Mutating a minibinder against a Bacillaceae protein

The target is the pyridoxamine 5'-phosphate oxidase putative domain-containing protein from Bacillaceae.

Target sequence: MVNKSLPKQVQAFLNGQDFDQKKELAMYFVTVDDEGFPYKAMISVGEVIALDETTLRIALWEHSKSASFTKQEKKATLFLVLPPTAYDLQLTVTYVRTEAGQVIFEGALKQVKVDEAPYATIVSSVQCRFKEEQQTVQQWSMKHKLLKK

Starting binder sequence: SEEEEMLAKRKSSVKFEIIANLKLSGYEITPKVLKVIEKAMAKNNDKLKKIARDILKYGSGGFVGDQPALEAYKIAQEVKAELDQ

Modelled complex:
């Protein structure tokens, strides 16, 4: 079976480095709630790493609804925009462990949907700014040590 | 109560994250260190209560998901400062 591979731009974005350069881009981790509606969590590069071109690790708060729905559905889509391109990363998700208040999931890449149109250009992503940027970036470095274990 | 239960969940998560942060930073987790952690968490109890109330009011999805880890990181820095004196 030939697995899909992460686009190189996405793999570099999710490589666990250069958090200061990446901190304002918000991504959506999307699963399905109990009523069948999409259920999203906004996450940052501190909550996800690409281990290689087919495997991601994601950390969610252990008591979040996103963690609960992800355990139940065993599927999620990571949506991100790296202008001019939007990416849907469809994942088969396996629970790895709960540690330090986080549920660690491993996502095997099932499919990549790439959105770019000849008649329109995506000019920006969803962005956020953390009130305590330095501490947030430092915390992300510690969280990535847990993701890589 | 619902608020008390959420606060207990938040405190448990935060405590384990602080312990993990200290281990990754090279500290040994002794009974003395555990007491310093408990003191630091008690000092920050009002912040932990506010986070628990925010979760009950706004839910745990969307933008809120990273808050426990950030608060645990900040408390861990306070614990390290105490231990390094």
């Amino acid at each position: 079976m030939v697995n899909k591979s992460l686009p190189k731009q996405v793999q570099a974005f999710l490589n666990g480095q250069d958090f200061d350069q990446k901190k304002e881009l918000a991504m959506y981790f999307v699963t399905v709630d109990d009523e069948g509606f999409p259920y999203k969590a906004m996450i940052s590069v501190g909550e996800v790493i690409a281990l290689d071109e087919t495997t991601l690790r994601i950390a969610l708060w252990e008591h979040s609804k996103s963690a609960s729905f992800t355990k139940q559905e065993k599927k999620a889509t990571l949506f991100l925009v790296l202008p001019p391109t939007a990416y849907d990363l469809q994942l088969t998700v396996t629970y790895v462990r709960t540690e330090a208040g986080q549920v660690i999931f491993e996502g095997a890449l099932k499919q990549v949907k790439v959105d770019e149109a000849p008649y329109a250009t995506i000019v920006s992503s969803v962005q956020c700014r953390f009130k305590e940027e330095q501490q947030t970036v430092q915390q992300w470095s510690m969280k990535h040590k847990l993701l890589k274990k | 109560s619902e608020e008390e239960e959420m606060l207990a969940k938040r405190k448990s998560s935060v405590k384990f994250e602080i312990i993990a942060n200290l281990k990754l930073s090279g500290y040994e987790i002794t009974p003395k260190v555990l007491k310093v952690i408990e003191k630091a968490m008690a000092k920050n109890n009002d912040k932990l209560k506010k986070i628990a109330r925010d979760i009950l009011k706004y839910g745990s999805g969307g933008f809120v998901g990273d808050q426990p880890a950030l608060e645990a990181y900040k408390i861990a820095q306070e614990v390290k400062a105490e231990l390094d004196q």

All structures and binding outcomes here are predictions, with no laboratory measurements behind them.

Problem 1. The starting binder is the first working design. What do M6I and E17M, both in its first helix, do together?

Solution. The pair is predicted to be neutral, and since only improvements carry forward, neither is kept. Binder Met6 grazes target Trp61, whereas Ile6 finds no lasting partner. At binder position 17, packing moves from target Ala100 to Gly101.

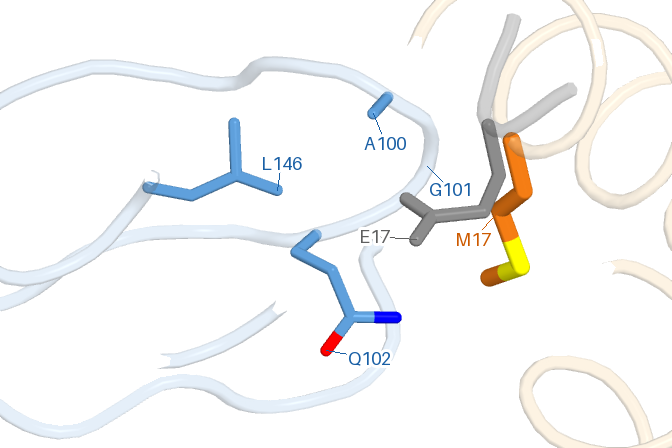
E17M, with the old side chain gray, the new one orange, and target Ala100, Gly101, Gln102 and Leu146 blue. Throughout, dashed lines are the polar contacts of just the one model drawn; the description keeps to bonds found in a majority of the models.

Problem 2. What follows from G61D, in the binder loop between the second and third helices?

Solution. The modelled interface improves, and G61D joins the working design. Glycine only brushes target Tyr39. Aspartate packs against target Tyr39, Ala41 and Ser66 and hydrogen-bonds to Tyr39 and Ser66, including the serine's backbone. Its carboxylate probably suits this cluster of hydrogen-bond donors.

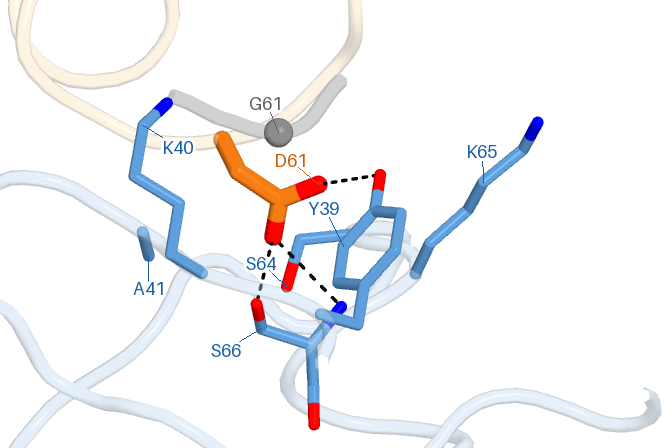
G61D beside target Tyr39, Ala41 and Ser66.

Problem 3. How does L70Y, in the binder's third helix, fare?

Solution. It is computed to be unfavorable. Leucine lies against target Glu132 and Gln135, but tyrosine keeps only Glu132. Although binder Tyr73 picks up Gln135, binder Ala20 loses target Ala100, and binder Phe63 loses target Ala26 and Phe130. The larger ring may shift how the binder sits.

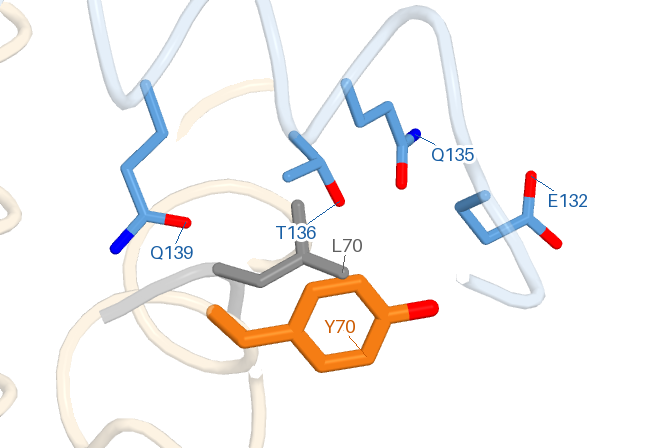
L70Y near target Glu132 and Gln135.

Problem 4. Y73F removes a hydroxyl from the binder's third helix. What is the effect?

Solution. By the model, binding is about as likely as before, so Tyr73 stays. Phenylalanine gives up the hydrogen bond to target Gln138 but preserves the packing against Gln138, Gln139 and Met142. The hydroxyl appears dispensable.

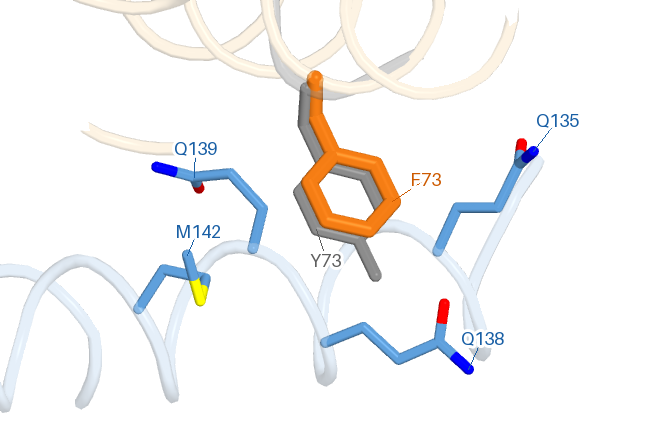
Y73F with target Gln138, Gln139 and Met142.

Problem 5. What happens with Y73L at the same binder position?

Solution. This mutation is predicted to be deleterious. Leucine touches target Gln135, Gln138 and Gln139, but lacks tyrosine's hydrogen bond and its contact with Met142. Target Phe130 also exchanges binder Phe63 for Asp66. Since Y73F tolerates losing the bond, the ring's shape and reach are the likelier loss.

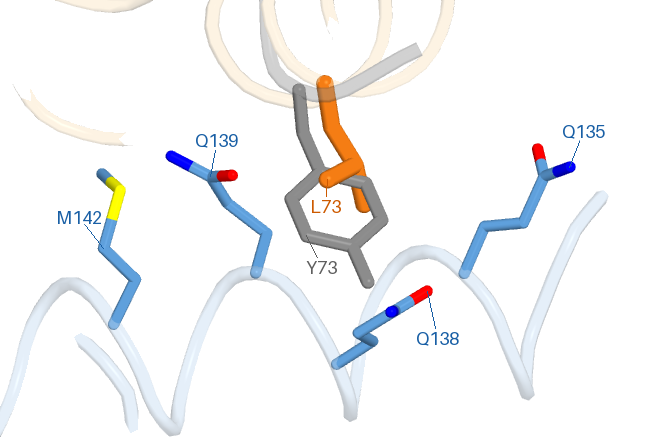
Y73L among target Gln135, Gln138, Gln139 and Met142.

Problem 6. How does the binder respond to Y73S?

Solution. The modelled interface deteriorates. Where tyrosine spans target Gln138, Gln139 and Met142, serine scarcely reaches Gln139. It seems too short to cover this face of the target helix.

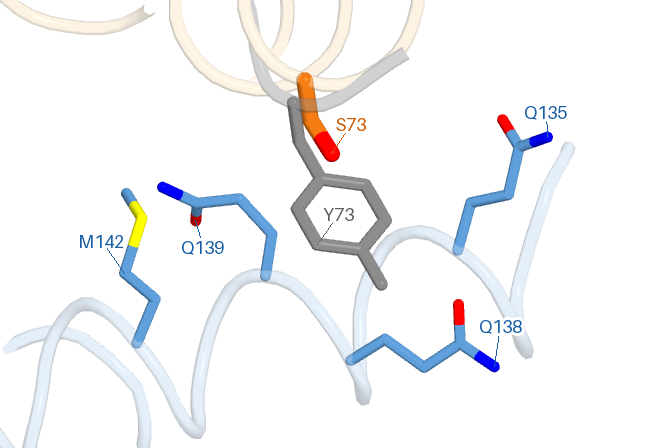
Y73S opposite target Gln138, Gln139 and Met142.

Problem 7. What does A20E do in the binder's first helix?

Solution. It is computed to be strongly unfavorable. Binder Ala20 rests against target Ala100, while the variant cannot be placed reliably on the target, leaving no new contacts to interpret. Glutamate may be too large here, or be repelled by nearby target Glu99.

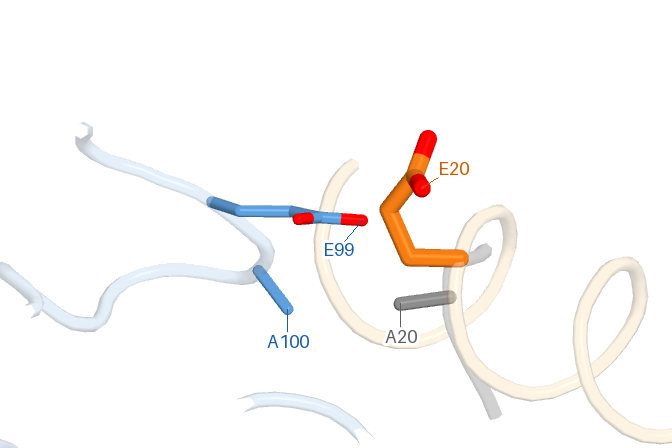
A20E alongside target Glu99 and Ala100.

Problem 8. A variant combines G62F in the binder loop with L70N in the third helix. How does it compare?

Solution. It is far less likely to bind, by the model. Beforehand, binder Gly62 skims target Ala41 and Met42, and binder Leu70 packs against target Glu132 and Gln135. Afterwards, the predicted complex is too uncertain to read. Phenylalanine might crowd or distort the loop, and asparagine might give up packing, but neither mutation can be singled out.

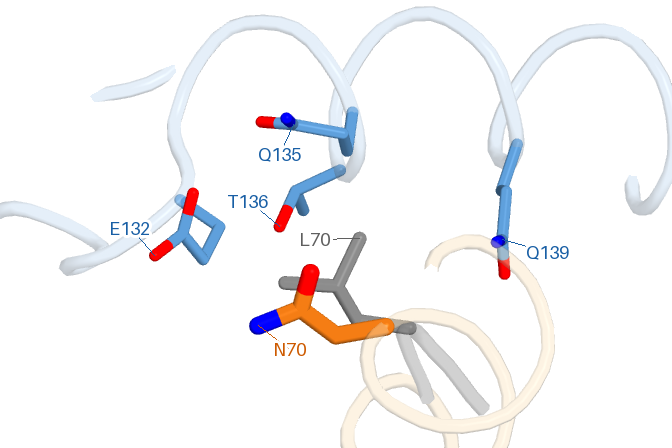
L70N with target Glu132, Gln135 and Gln139.

Problem 9. What comes of D61S in the binder loop?

Solution. The change is predicted to be deleterious. Serine retains packing against target Ala41 but none of aspartate's contacts with Tyr39 and Ser66. Binder Ser13 also stops packing against target Trp61. Polarity alone seems insufficient without aspartate's reach or charge.

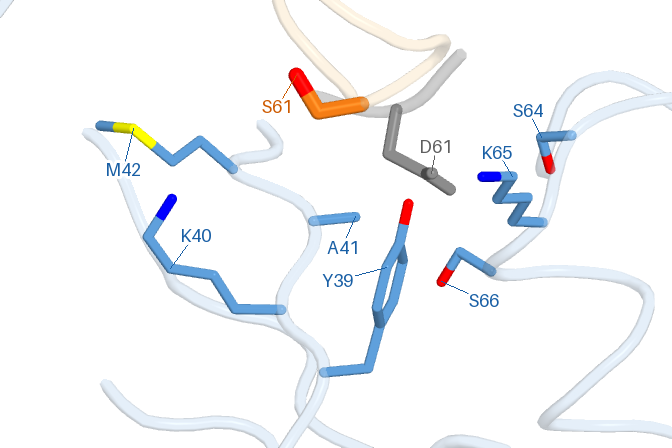
D61S near target Tyr39, Ala41 and Ser66.

Problem 10. What is the result of pairing F63L in the binder loop with Y73Q in the third helix?

Solution. Together they are computed to be unfavorable. Binder Leu63 keeps target Met42, Cys128 and Phe130 but loses phenylalanine's contacts with Ala26 and Ile43. Binder Gln73 still hydrogen-bonds to target Gln138, without tyrosine's packing. Both sites lose an aromatic surface, and either could be responsible.

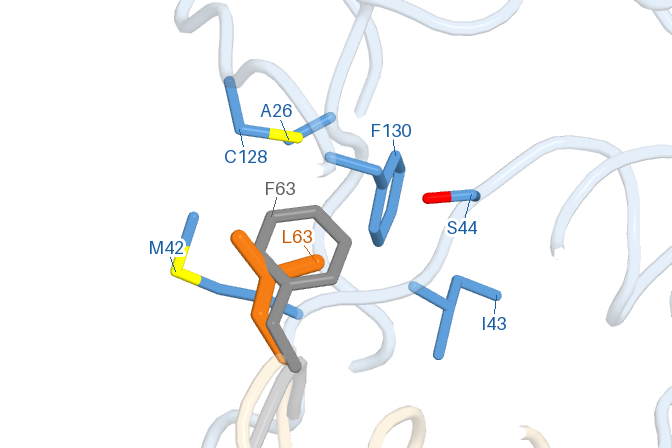
F63L amid target Ala26, Met42, Ile43, Cys128 and Phe130.

Problem 11. How does D61H affect the binder loop's fit?

Solution. The modelled interface deteriorates sharply. Histidine packs against target Tyr39, and its backbone bonds to that of Met42, but aspartate's hydrogen bonds to Tyr39 and Ser66 vanish. Binder Phe63 also loses target Phe130. A bulkier, mostly neutral ring apparently cannot replace the carboxylate.

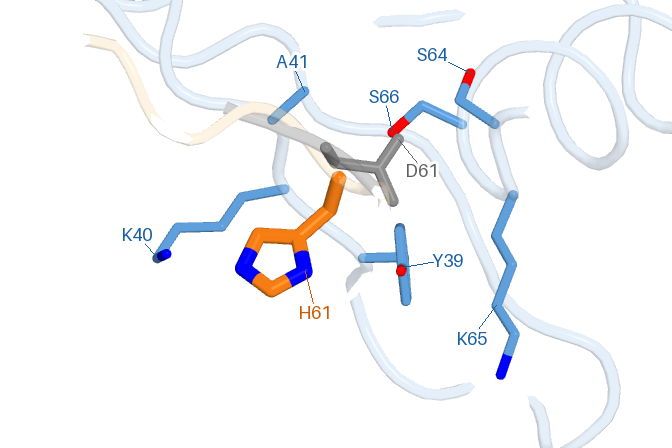
D61H beside target Tyr39, Ala41 and Ser66.

Problem 12. What follows from S13N in the binder's first helix?

Solution. Binding becomes less likely, by the model. Serine hydrogen-bonds to target Trp61 and Glu62, whereas asparagine bonds to His63 instead. Binder Phe16, Ser60 and Tyr73 lose contacts with target Ala100, Lys65 and Met142, respectively, suggesting that the longer side chain nudges the binder out of position.

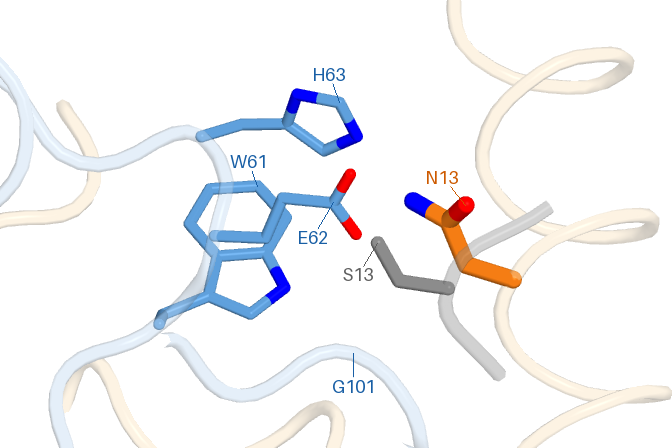
S13N with target Trp61, Glu62 and His63.

Problem 13. How does the binder loop mutation S60V fare?

Solution. It is predicted to be deleterious. Serine nestles against target Trp61 and Ser64 and hydrogen-bonds to the Lys65 backbone, while valine makes no consistent contact. Binder Phe63 also loses target Ala26 and Phe130. The small polar serine may help seat the loop.

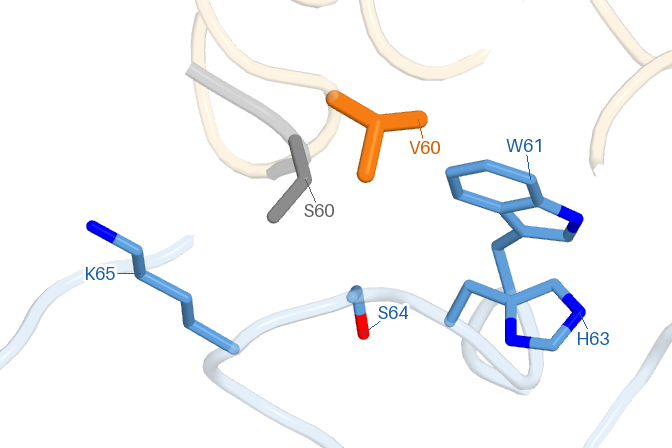
S60V near target Trp61, Ser64 and Lys65.

Problem 14. What does E17G do in the binder's first helix?

Solution. It is computed to be strongly favorable and joins G61D in the working design. Glutamate packs against target Ala100, which glycine hardly meets. Binder Tyr73 gains target Gln135, while binder Ser13 and Ser60 lose packing against target Trp61, and Ser60 against target Ser64. These contacts do not readily explain the gain. Since the variant containing E17M is neutral, removing bulk may matter more than removing charge.

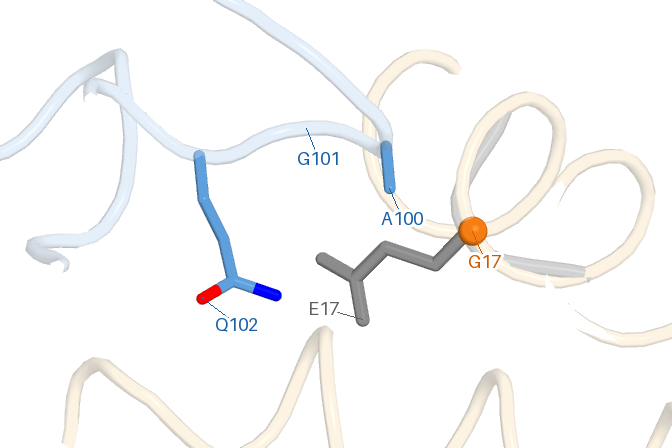
E17G opposite target Ala100, Gly101 and Gln102.

Problem 15. What happens when the binder's first helix now receives S13E?

Solution. The mutation is predicted to be severely deleterious. Glutamate keeps a hydrogen bond to target Trp61 and packs against it, but trades serine's bond to Glu62 for one to His63. The binder loop gains some packing, while binder Met6 loses target Trp61 and binder Phe16 loses target Ala100. As with asparagine, size may be the trouble, here perhaps compounded by repulsion from target Glu62.

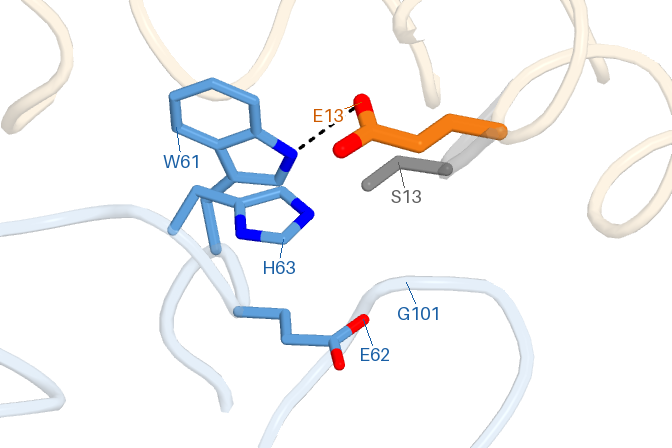
S13E beside target Trp61, Glu62 and His63.

Problem 16. How do R10V and F16K, both in the binder's first helix, perform together?

Solution. The modelled interface improves, and both enter the working design. Binder Val10 packs against target Trp61, which arginine only grazes. Binder Lys16 preserves phenylalanine's contact with target Ala100, adds Gly101, and forms a salt bridge with Glu62. Binder Ser13 and Ser60 regain their packing too. Nonpolar contact and charge pairing may both help, but their contributions cannot be separated.

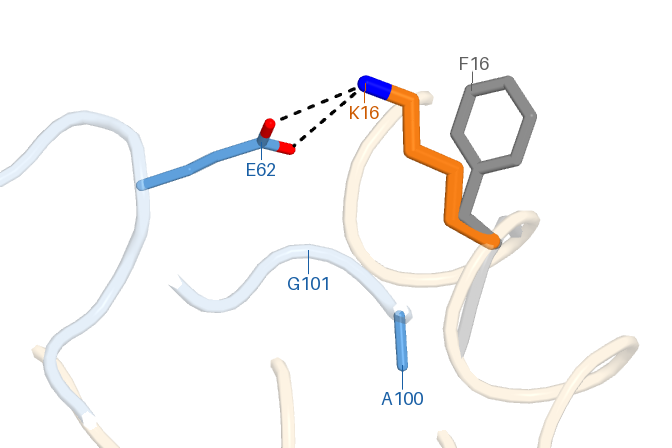
F16K with target Glu62, Ala100 and Gly101.

Problem 17. What is the effect of combining D61Q and F63W in the binder loop?

Solution. This variant is less likely to bind, by the model. Binder Trp63 keeps phenylalanine's contacts and adds a hydrogen bond to target Ser44. Binder Gln61 still packs against target Tyr39 and Ala41 but forfeits aspartate's hydrogen bonds to Tyr39, Ser66 and the Lys65 backbone. Binder Lys74 also loses packing against target Glu132. The other replacements of Asp61 cast suspicion on D61Q, though F63W is never tested alone.

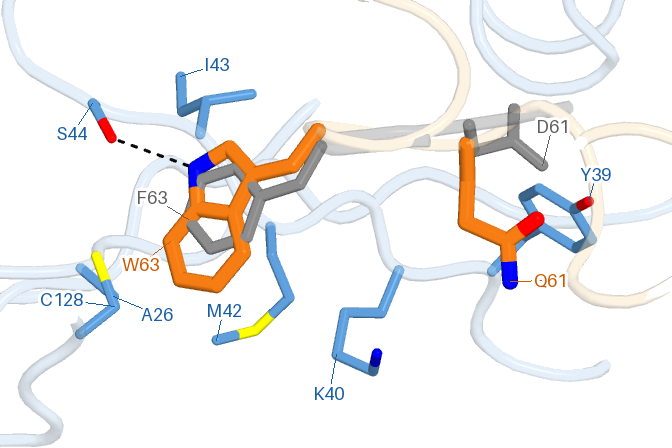
F63W and D61Q among target Tyr39, Met42, Ser44 and Cys128.

The best design overall carries R10V, F16K, E17G and G61D. By the model, it is far more likely to bind than the starting sequence, and its interface is predicted with confidence.

Final binder sequence: SEEEEMLAKVKSSVKKGIIANLKLSGYEITPKVLKVIEKAMAKNNDKLKKIARDILKYGSDGFVGDQPALEAYKIAQEVKAELDQ

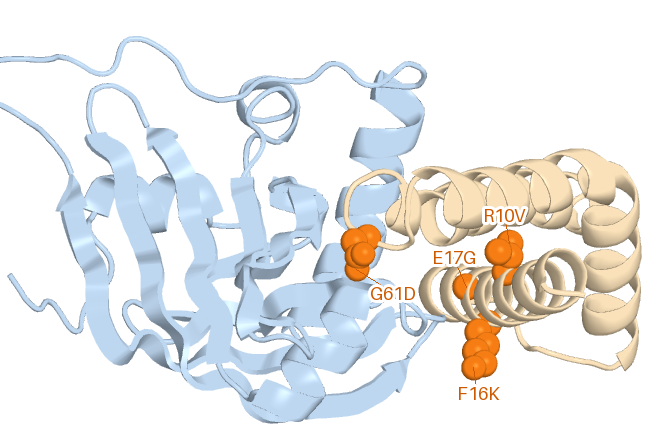
The final complex, with the target pale blue, the binder pale orange, and side chains that differ from the start as orange spheres.

In the binder loop, the predictions favor Asp61 for hydrogen bonds around target Tyr39 and Ser66, and a small polar Ser60 beside the target's Lys65 backbone. Binder Phe63 fills a nonpolar patch around target Met42, Cys128 and Phe130, although it and binder Gly62 are changed only in paired mutations.

In the first helix, they favor small binder residues: Ser13 facing target Trp61 and Glu62, and Gly17 and Ala20 facing target Ala100. Binder Val10 and Lys16 are favored as a pair, offering nonpolar surface to target Trp61 and positive charge to target Glu62. In the third helix, they favor an aromatic ring at binder position 73, lying across target Gln138, Gln139 and Met142, and leucine over tyrosine at 70.

The predictions argue against larger or acidic side chains at binder positions 13 and 20, valine at 60, serine or histidine at 61, and losing the ring at 73.